# Nanobody mutants against a Haladaptatus glycerol dehydratase reactivase subunit

The target is a glycerol dehydratase reactivase beta/small subunit family protein from an unclassified Haladaptatus, possibly a single domain of it.

Target sequence: MSNTVPSLRPQILVYHHGGRCDVLDFVEYGIEEEGVPWQVERIPRDELLMVANMAAEDSRLGIGIAIGDGNPSRIVLQHERMPEEQPIFDLSSPTTTQARLLGANSARLAKRTPLKRIRE

Starting nanobody, numbered sequentially along the chain: EVQLVESGGGLVQPGGSLRLSCVGSGRTFDNGRSGWYRQAPGQEPEFLARIYKNGFLLYADSVKGRFTISRDLAKSTVYLQMDYLKPEDTAVYYCNAKQSKSSDDAWGQGTQVTVSS

The two are predicted to dock like this:
């Protein structure tokens, strides 16, 4: 065989609109606490449902997160098997606690463990 | 079963251009996303460019402005136009596609691109 088919890393993909912000930091903390690999990339698009769906589709784990730093801020957690308009979570103006829980839940979704409740 | 076949690789001098083609079986590219990756020996695969079902394009920063992805659905083909090639672009280039949102990735066999003076 002259070539071996590439093996992509199984990672949660986090696509964020703007620069780094507290929401992004706390999403990362949540994922890290659960021990699942992730990668952050900047995708400066406002269509966050579309962006989360793209991240889920691009992820070998099938899990994508989109973060918008607009006003209001927004965070969307998506799985590749869900319709674009039906994300797993879609939080408007999330607190850092909610962002951390969403990050943890993205990893828990990948591990197929029970999700944590996210209180408003 | 999705089958992808890349072509267009070869030896080229720095500053040169190549156009890679990826022909897919049937209507492989109609309802999913497709793209290009490359891999040098001993390195992780590197994402280069992707075109989504809705036509949205995404490029890696390392190739933005030099590489252009396009597709021709009637010919079931995805292209990568590579301009201003550099020695560090030397790698095996792979076409990748999903036939639908939740399907598994399909990969081509790869085509070697070598940029050397």
């Amino acid at each position: 065989m002259s070539n071996t088919v590439p093996s992509l890393r199984p990672q949660i993909l986090v696509y964020h609109h703007g620069g780094r912000c507290d929401v992004l930091d706390f999403v990362e903390y949540g994922i890290e606490e659960e021990g699942v690999p992730w990668q952050v990339e900047r995708i400066p698009r406002d269509e966050l449902l579309m962006v989360a769906n793209m991240a889920a589709e691009d992820s070998r784990l099938g899990i994508g997160i989109a973060i918008g730093d607009g006003n209001p801020s927004r965070i969307v957690l998506q799985h590749e098997r869900m319709p674009e308009e039906q994300p797993i979570f879609d939080l408007s103006s999330p607190t850092t606690t909610q962002a951390r829980l969403l990050g943890a839940n993205s990893a828990r979704l990948a591990k197929r463990t029970p999700l944590k409740r996210i209180r408003e | 079963e999705v089958q992808l076949v890349e072509s267009g690789g070869g030896l080229v001098q720095p500053g040169g251009s190549l156009r890679l083609s990826c022909v897919g079986s049937g209507r492989t590219f109609d309802n999913g996303r497709s793209g290009w990756y490359r891999q040098a020996p001993g390195q992780e695969p590197e994402f280069l460019a992707r075109i989504y079902k809705n036509g949205f394009l995404l490029y890696a920063d390392s190739v933005k402005g030099r590489f252009t992805i396009s597709r021709d659905l009637a010919k079931s083909t995805v292209y990568l136009q590579m301009d201003y090639l550099k020695p560090e672009d030397t790698a095996v280039y792979y076409c990748n596609a999903k036939q639908s949102k939740s399907s598994d990735d399909a990969w081509g066999q790869g085509t070697q691109v070598t940029v050397s003076s």

All structures and binding outcomes here come from prediction, not from measurement.

1. The predicted effect of Y52A on target engagement is a reduction relative to the starting design. In the binder's CDR2, Y52 lies against target helix residues M54 and D58 and hydrogen bonds to D58, whereas alanine makes no lasting contact. Binder F56 picks up target M50 and binder K101 pairs with target E57, but these do not compensate. Tyrosine probably suits the spot because its ring covers the methionine while its hydroxyl can serve the aspartate. The starting design remains the running best.

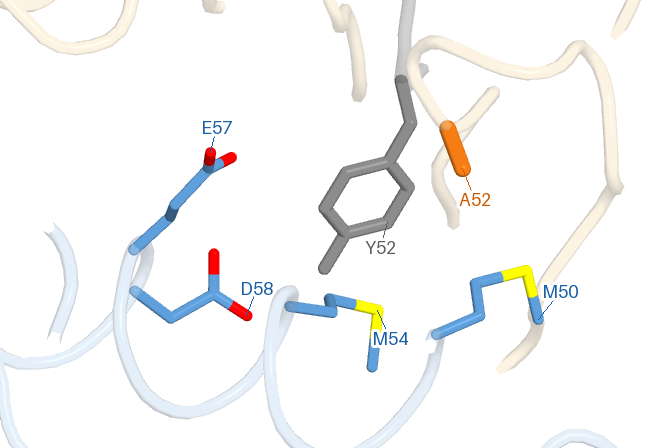
Y52A is shown with the old side chain in gray, the new one in orange, and target residues M50, M54, E57 and D58 in blue. Throughout, dashed lines are the polar contacts of just the one model drawn; the text follows the consensus of the predictions, so the two can differ.

2. For R33I, in CDR1, the predicted direction of binding is sharply downward. Binder R33 rests against target E57, hydrogen bonds to its backbone and forms a salt bridge with target D58. Isoleucine only grazes these residues, and binder K101 also loses its packing against target E80. The likely problem is a nonpolar side chain facing an acidic patch to which it can offer no hydrogen bond. The mutation is dropped.

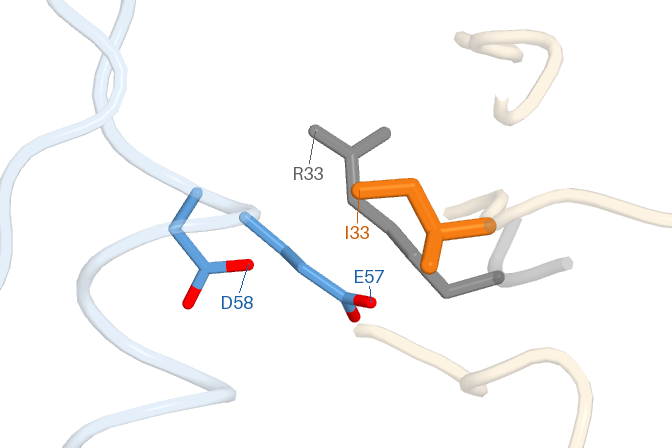
R33I is shown with target E57 and D58.

3. The binder is changed by R33G, and the predicted outcome is a steep decline in binding. This mutant yields no reliable pose, so its contacts cannot be interpreted. Glycine removes the side chain that reached target E57 and D58, and it may also loosen CDR1. Together with the isoleucine result, this suggests that the position needs a polar group able to engage the target helix. R33 stays in the running best.

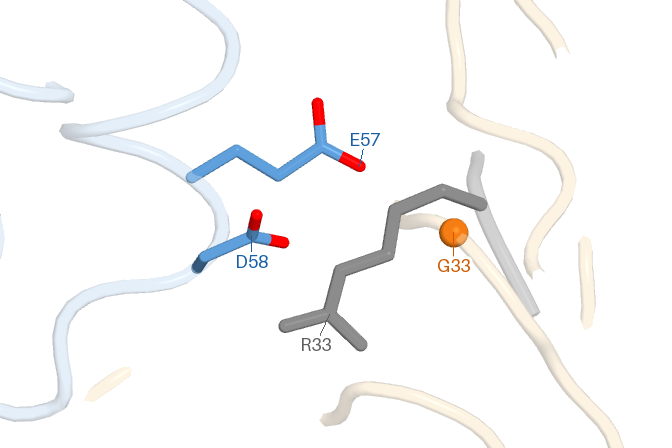
R33G is shown with target E57 and D58.

4. For the binder carrying K101D, in CDR3, association is predicted to be strongly disfavored relative to the running best. Binder K101 hydrogen bonds to target N53 and the backbone of M82, and packs against N53 and E80. Aspartate is left with a hydrogen bond from its own backbone to target R81. The binder shifts, bringing its Y52 and K53 onto target E57 while its Y37, L58 and Y94 lose their packing. A short acidic side chain seems a poor substitute for lysine's reach and charge near target E57 and E80. The mutation is not kept.

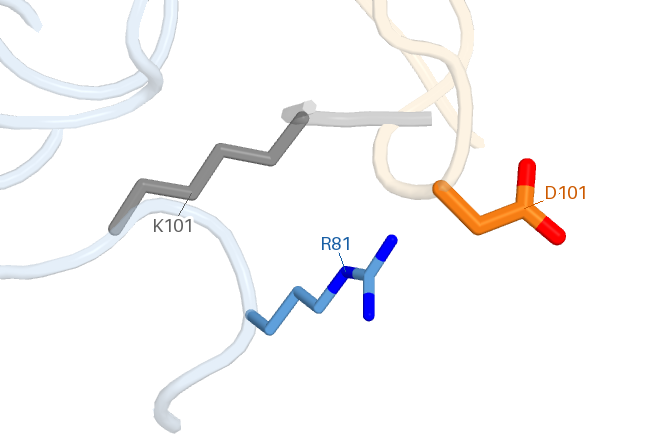
K101D is shown with target R81, with the old binder superimposed on the new pose.

5. L58R, in CDR2, is expected to strengthen binding. The binder's leucine only packs against I43 on a target strand. Arginine preserves that contact, adds a hydrogen bond to target Y15, and forms salt bridges with target E41 and D58. It appears to fit both characters of this site, with its aliphatic stem on the isoleucine and its charged tip linking acids from the strand and the helix. This mutant becomes the running best.

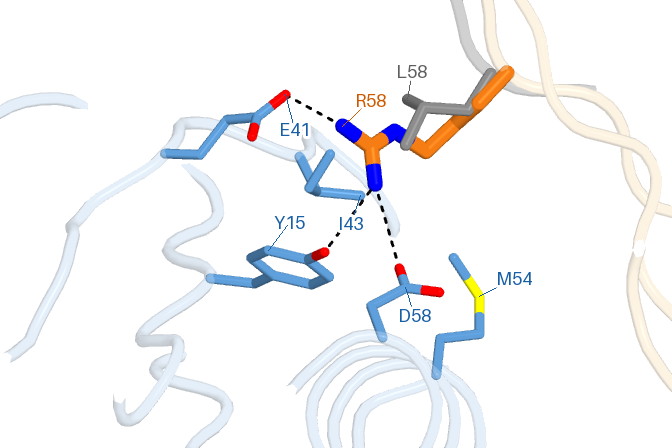
L58R is shown with target Y15, E41, I43, M54 and D58.

6. The modelled effect of D105E, in CDR3, is improved engagement relative to the running best. Binder D105 hardly reaches target R60, a loop residue just past the helix, whereas glutamate forms a salt bridge with it. The charge is unchanged, so the extra methylene probably supplies the missing reach. Nearby, binder S103 gains a hydrogen bond to target R81, and binder K98 loses its bond to the backbone of target E57. The running best now carries L58R and D105E.

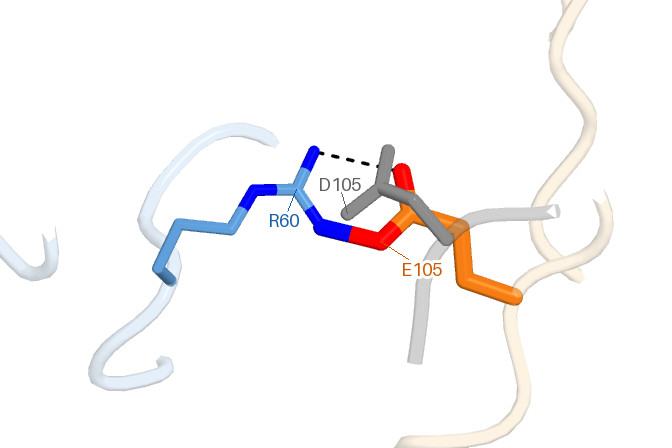
D105E is shown with target R60.

7. With S103E, also in CDR3, predicted binding moves downward. The binder's serine hydrogen bonds to target R81. Glutamate packs against R81 and forms a salt bridge with it, but also sits close to the like charge of target E80. Binder K98 and K101 give up contacts with target E57, although K101 gains a bond to the backbone of target M82. Repulsion from E80 may outweigh the new ion pair, since this target loop carries opposite charges side by side. Serine is retained.

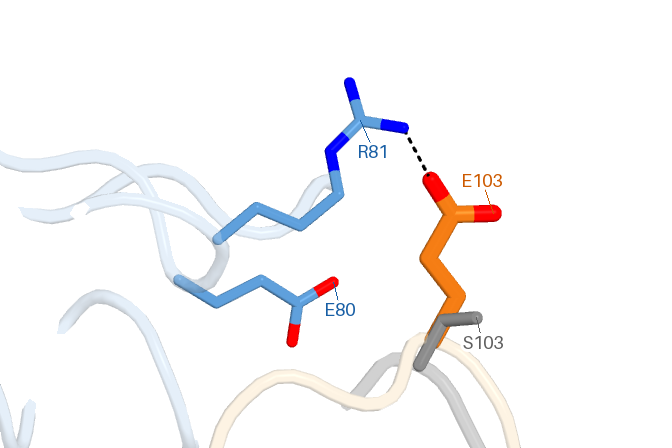
S103E is shown with target E80 and R81.

8. The next mutation is R58G, and the computed outcome is a large decline in binding. Glycine makes no persistent contact, so the binder loses this position's links to target Y15, E41 and D58 as well as the packing on I43 that even leucine provided. New polar contacts from binder S100 and K101 to the target helix do not make up for it. The result supports the inference that arginine anchors CDR2 to the target's strands, and R58 stays.

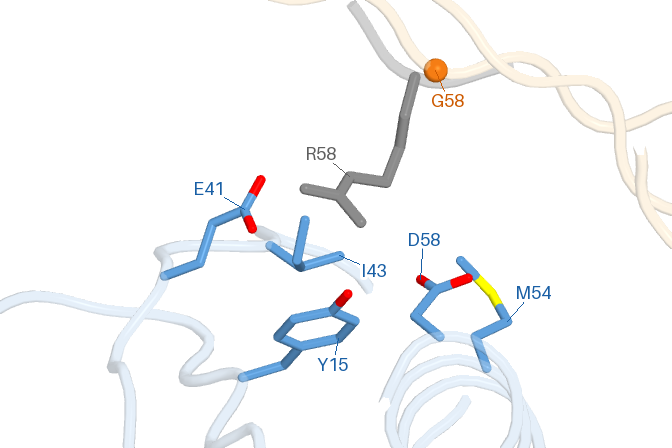
R58G is shown with target Y15, E41, I43, M54 and D58.

9. The binder carrying S100T, in CDR3, is predicted to associate less favorably than the running best. Serine and threonine both merely brush target E57, so the direct contacts do not explain the difference. Elsewhere, binder K98 stops packing against E57 and binder S103 loses its hydrogen bond to target R81. The added methyl group may alter how the loop presents these neighbors. The mutation is discarded.

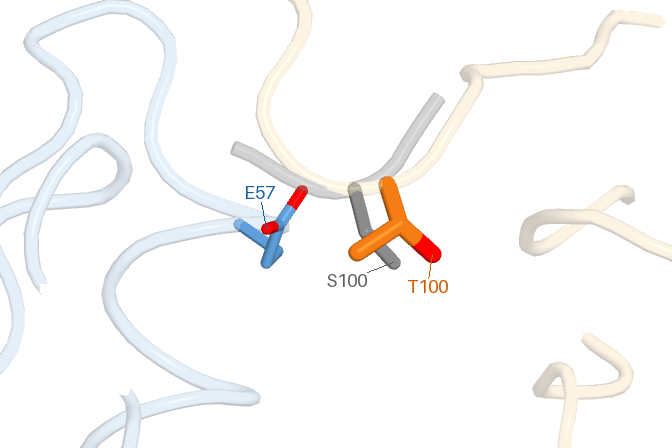
S100T is shown with target E57.

10. K101G is expected to weaken binding greatly. In the running best, binder K101 packs against target R81 and hydrogen bonds through its own backbone to target E57. Glycine only skims target E80 and R81, and the pose moves. Binder Y52 and F56 gain packing on the helix, but binder R33 loses its salt bridge to target D58, binder P45 leaves target P6, and binder R58 leaves target I43. As aspartate also shifts the pose, the long lysine side chain probably helps seat the whole nanobody. K101 is kept.

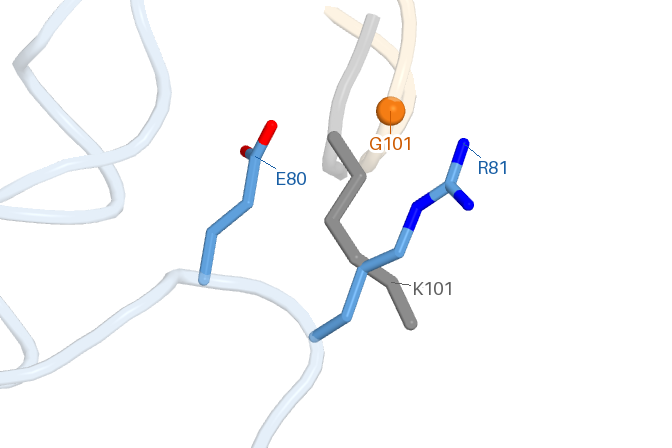
K101G is shown with target E80 and R81, with the old binder superimposed on the new pose.

11. The predicted effect of S100R is reduced engagement relative to the running best. Where serine scarcely meets the target, arginine forms a salt bridge with E57, packs against E57 and E80, and hydrogen bonds to N53 and the backbones of E80 and M82. The binder shifts, however. Its R33, Y52 and K53 gain contacts with target E57, while its R33 and R50 lose contacts with target D58 and its P45 leaves target L8. The new interactions seem to come at the expense of the established fit, and the mutation is dropped.

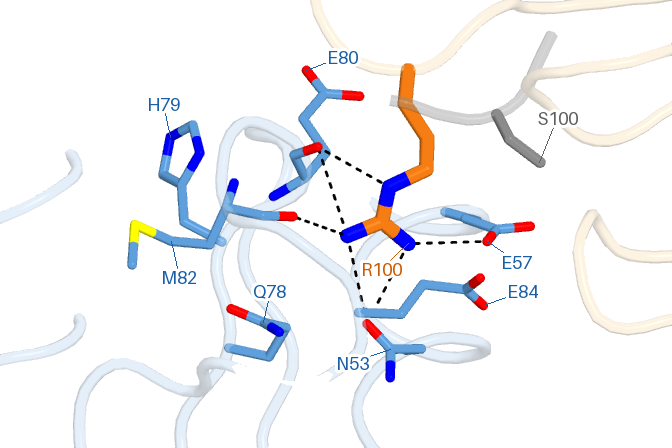
S100R is shown with target residues including N53, E57, E80 and M82.

12. For K98E, in CDR3, the modelled direction of binding is steeply downward. Binder K98 lies against target E57 and forms a salt bridge with target E80. Glutamate loses that bridge and makes only marginal contact with E57. The pose changes, with binder R33 and Y52 packing more against the helix while binder P45, K101 and S103 lose contacts. Reversing the charge between target acids is the likely cause, so lysine remains.

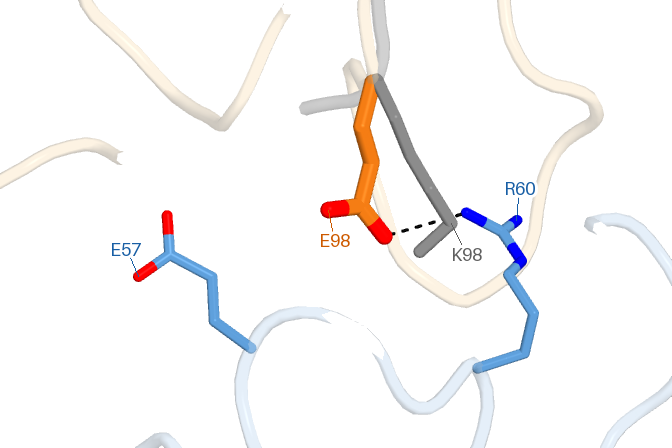
K98E is shown with target E57 and R60, with the old binder superimposed on the new pose.

13. The binder is changed by S103G, and the expected outcome is a decline in binding. Glycine cannot make serine's hydrogen bond to target R81 and is left just grazing target E80. Contacts from binder K98 and K101 to target E57 also rearrange. Considered alongside S103E, this suggests that a small, neutral hydroxyl suits the position, since it can engage R81 without bringing a negative charge near E80. The running best is unchanged.

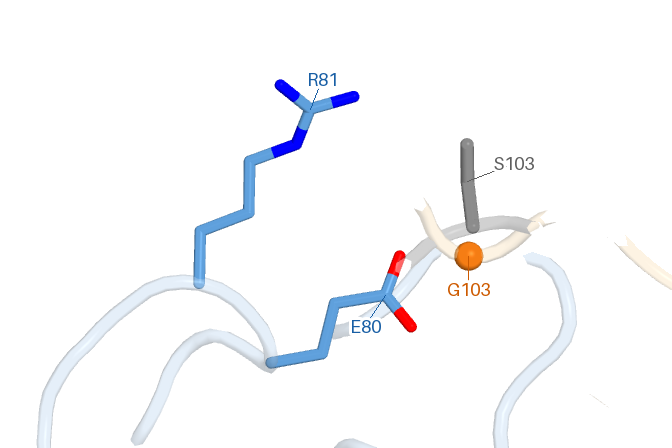
S103G is shown with target E80 and R81.

14. For the binder carrying S102D, in CDR3, association is predicted to be much less favorable than for the running best. Serine has only slight contact with target E80, and aspartate has no stable contact at all. Binder K101 rearranges toward target N53, E57 and E80, binder K98 stops packing on E57, and binder Y94 loses its hydrogen bond to the backbone of target T4. Added negative charge near E80 or a changed loop shape may be responsible, but the direct contacts do not account for so large an effect. The mutation is not kept.

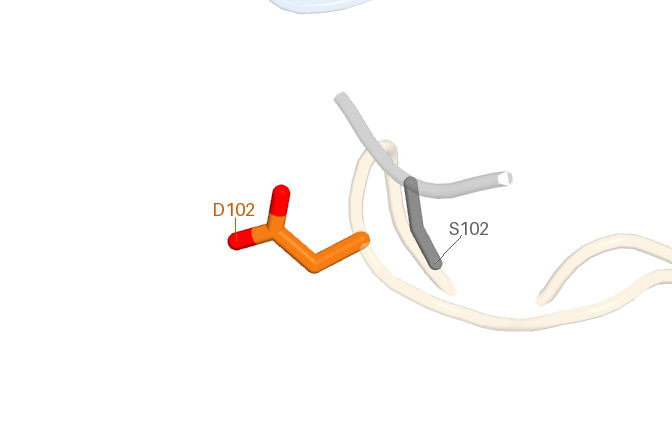
S102D is shown with no target residue near enough to be drawn.

15. S100N is expected to weaken binding. Like the binder's serine, asparagine only brushes target E57. Binder K98 gains a hydrogen bond to the E57 backbone, but binder K101 loses its bond to E57 and binder S103 its bond to target R81. As with threonine, a somewhat larger side chain adds nothing directly and appears to disturb its CDR3 neighbors. Serine stays.

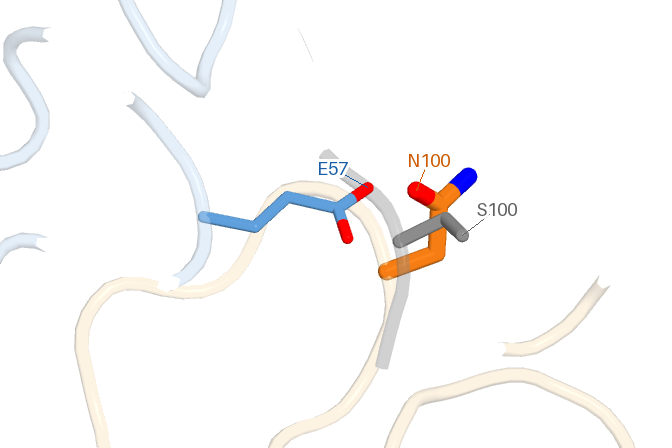
S100N is shown with target E57.

16. The computed effect of S100K is greatly reduced engagement relative to the running best. Instead of serine's glancing contact with target E57, lysine reaches target E84, packing against it and forming a salt bridge. Meanwhile, binder K98 and K101 lose contacts with E57, and binder S103 lets go of target R81. Every replacement tried here is larger than serine and fares worse, so the position may matter more for the shape of CDR3 than for its own contacts. The mutation is discarded.

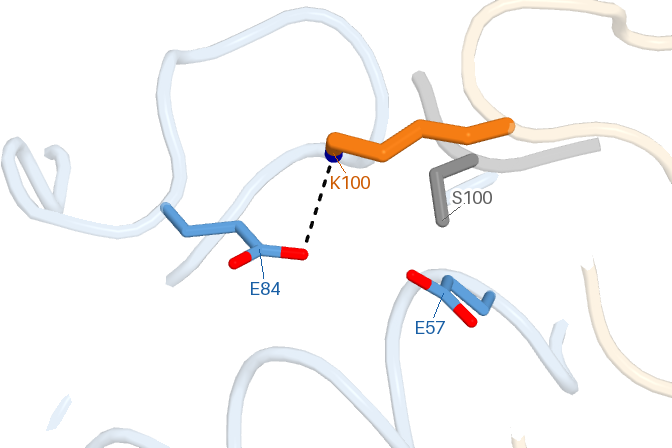
S100K is shown with target E57 and E84.

17. With R33N, predicted binding moves upward. In the running best, binder R33 hydrogen bonds to the backbone of target E57 and pairs with target D58, but it also lies near the positive charge of target R60. Asparagine gives up the salt bridge and hydrogen bonds to E57. Binder E44 gains a salt bridge with target R9, binder K101 gains packing on target M82, and the contacts of K98 and K101 with E57 rearrange. A neutral amide plausibly keeps the polar link that isoleucine and glycine cannot make while relieving repulsion from R60. The mutation is carried forward.

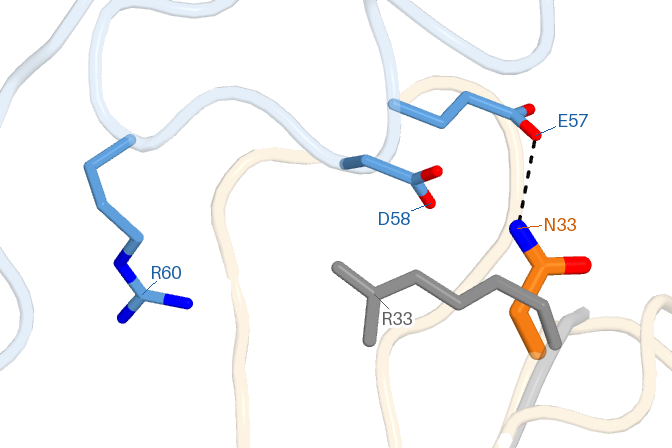
R33N is shown with target E57, D58 and R60.

The best design overall combines R33N, L58R and D105E. It has a confidently modelled interface and is predicted to bind far better than the starting nanobody.

Final sequence: EVQLVESGGGLVQPGGSLRLSCVGSGRTFDNGNSGWYRQAPGQEPEFLARIYKNGFLRYADSVKGRFTISRDLAKSTVYLQMDYLKPEDTAVYYCNAKQSKSSDEAWGQGTQVTVSS

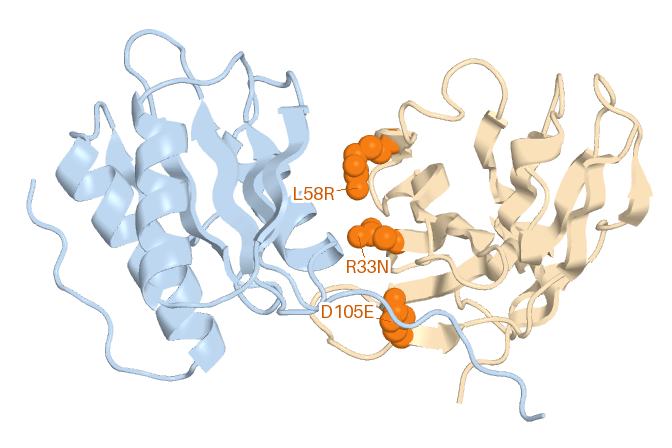
The final complex is shown with the target in pale blue, the binder in pale orange, and the side chains that differ from the start as orange spheres.

On this target, the predictions favor a binder that engages the helix bearing M54, E57 and D58 and extends to the strands and loops around it. In CDR2, they favor tyrosine at 52, covering target M54 and bonding to D58, and arginine at 58, reaching target Y15, E41, I43 and D58. In CDR1, position 33 does best with asparagine, a neutral hydrogen-bonding partner for target E57. In CDR3, they favor lysine at 98 for target E57 and E80, lysine at 101 against target R81 and M82, serine at 103 for target R81, and glutamate at 105 to reach target R60. Serine is also preferred at 100 and 102.

Other contacts appear in the final model but are untested by mutation. Binder R50 pairs with target D58, and binder F56 lies on target R45 and M54. Framework residues Y37, P45, Y94 and W107 cover the target's N-terminal V5, P6 and L8, and binder E44 pairs with target R9.

The predictions disfavor acidic residues at binder positions 98, 101, 102 and 103, near target E80. They also disfavor glycine or isoleucine at 33, stripping the side chain from 52, 58, 101 or 103, and enlarging 100. Because the target's acids sit beside R60 and R81, a new salt bridge is not enough in itself, and the favored ones avoid nearby like charges and leave the rest of the interface largely in place.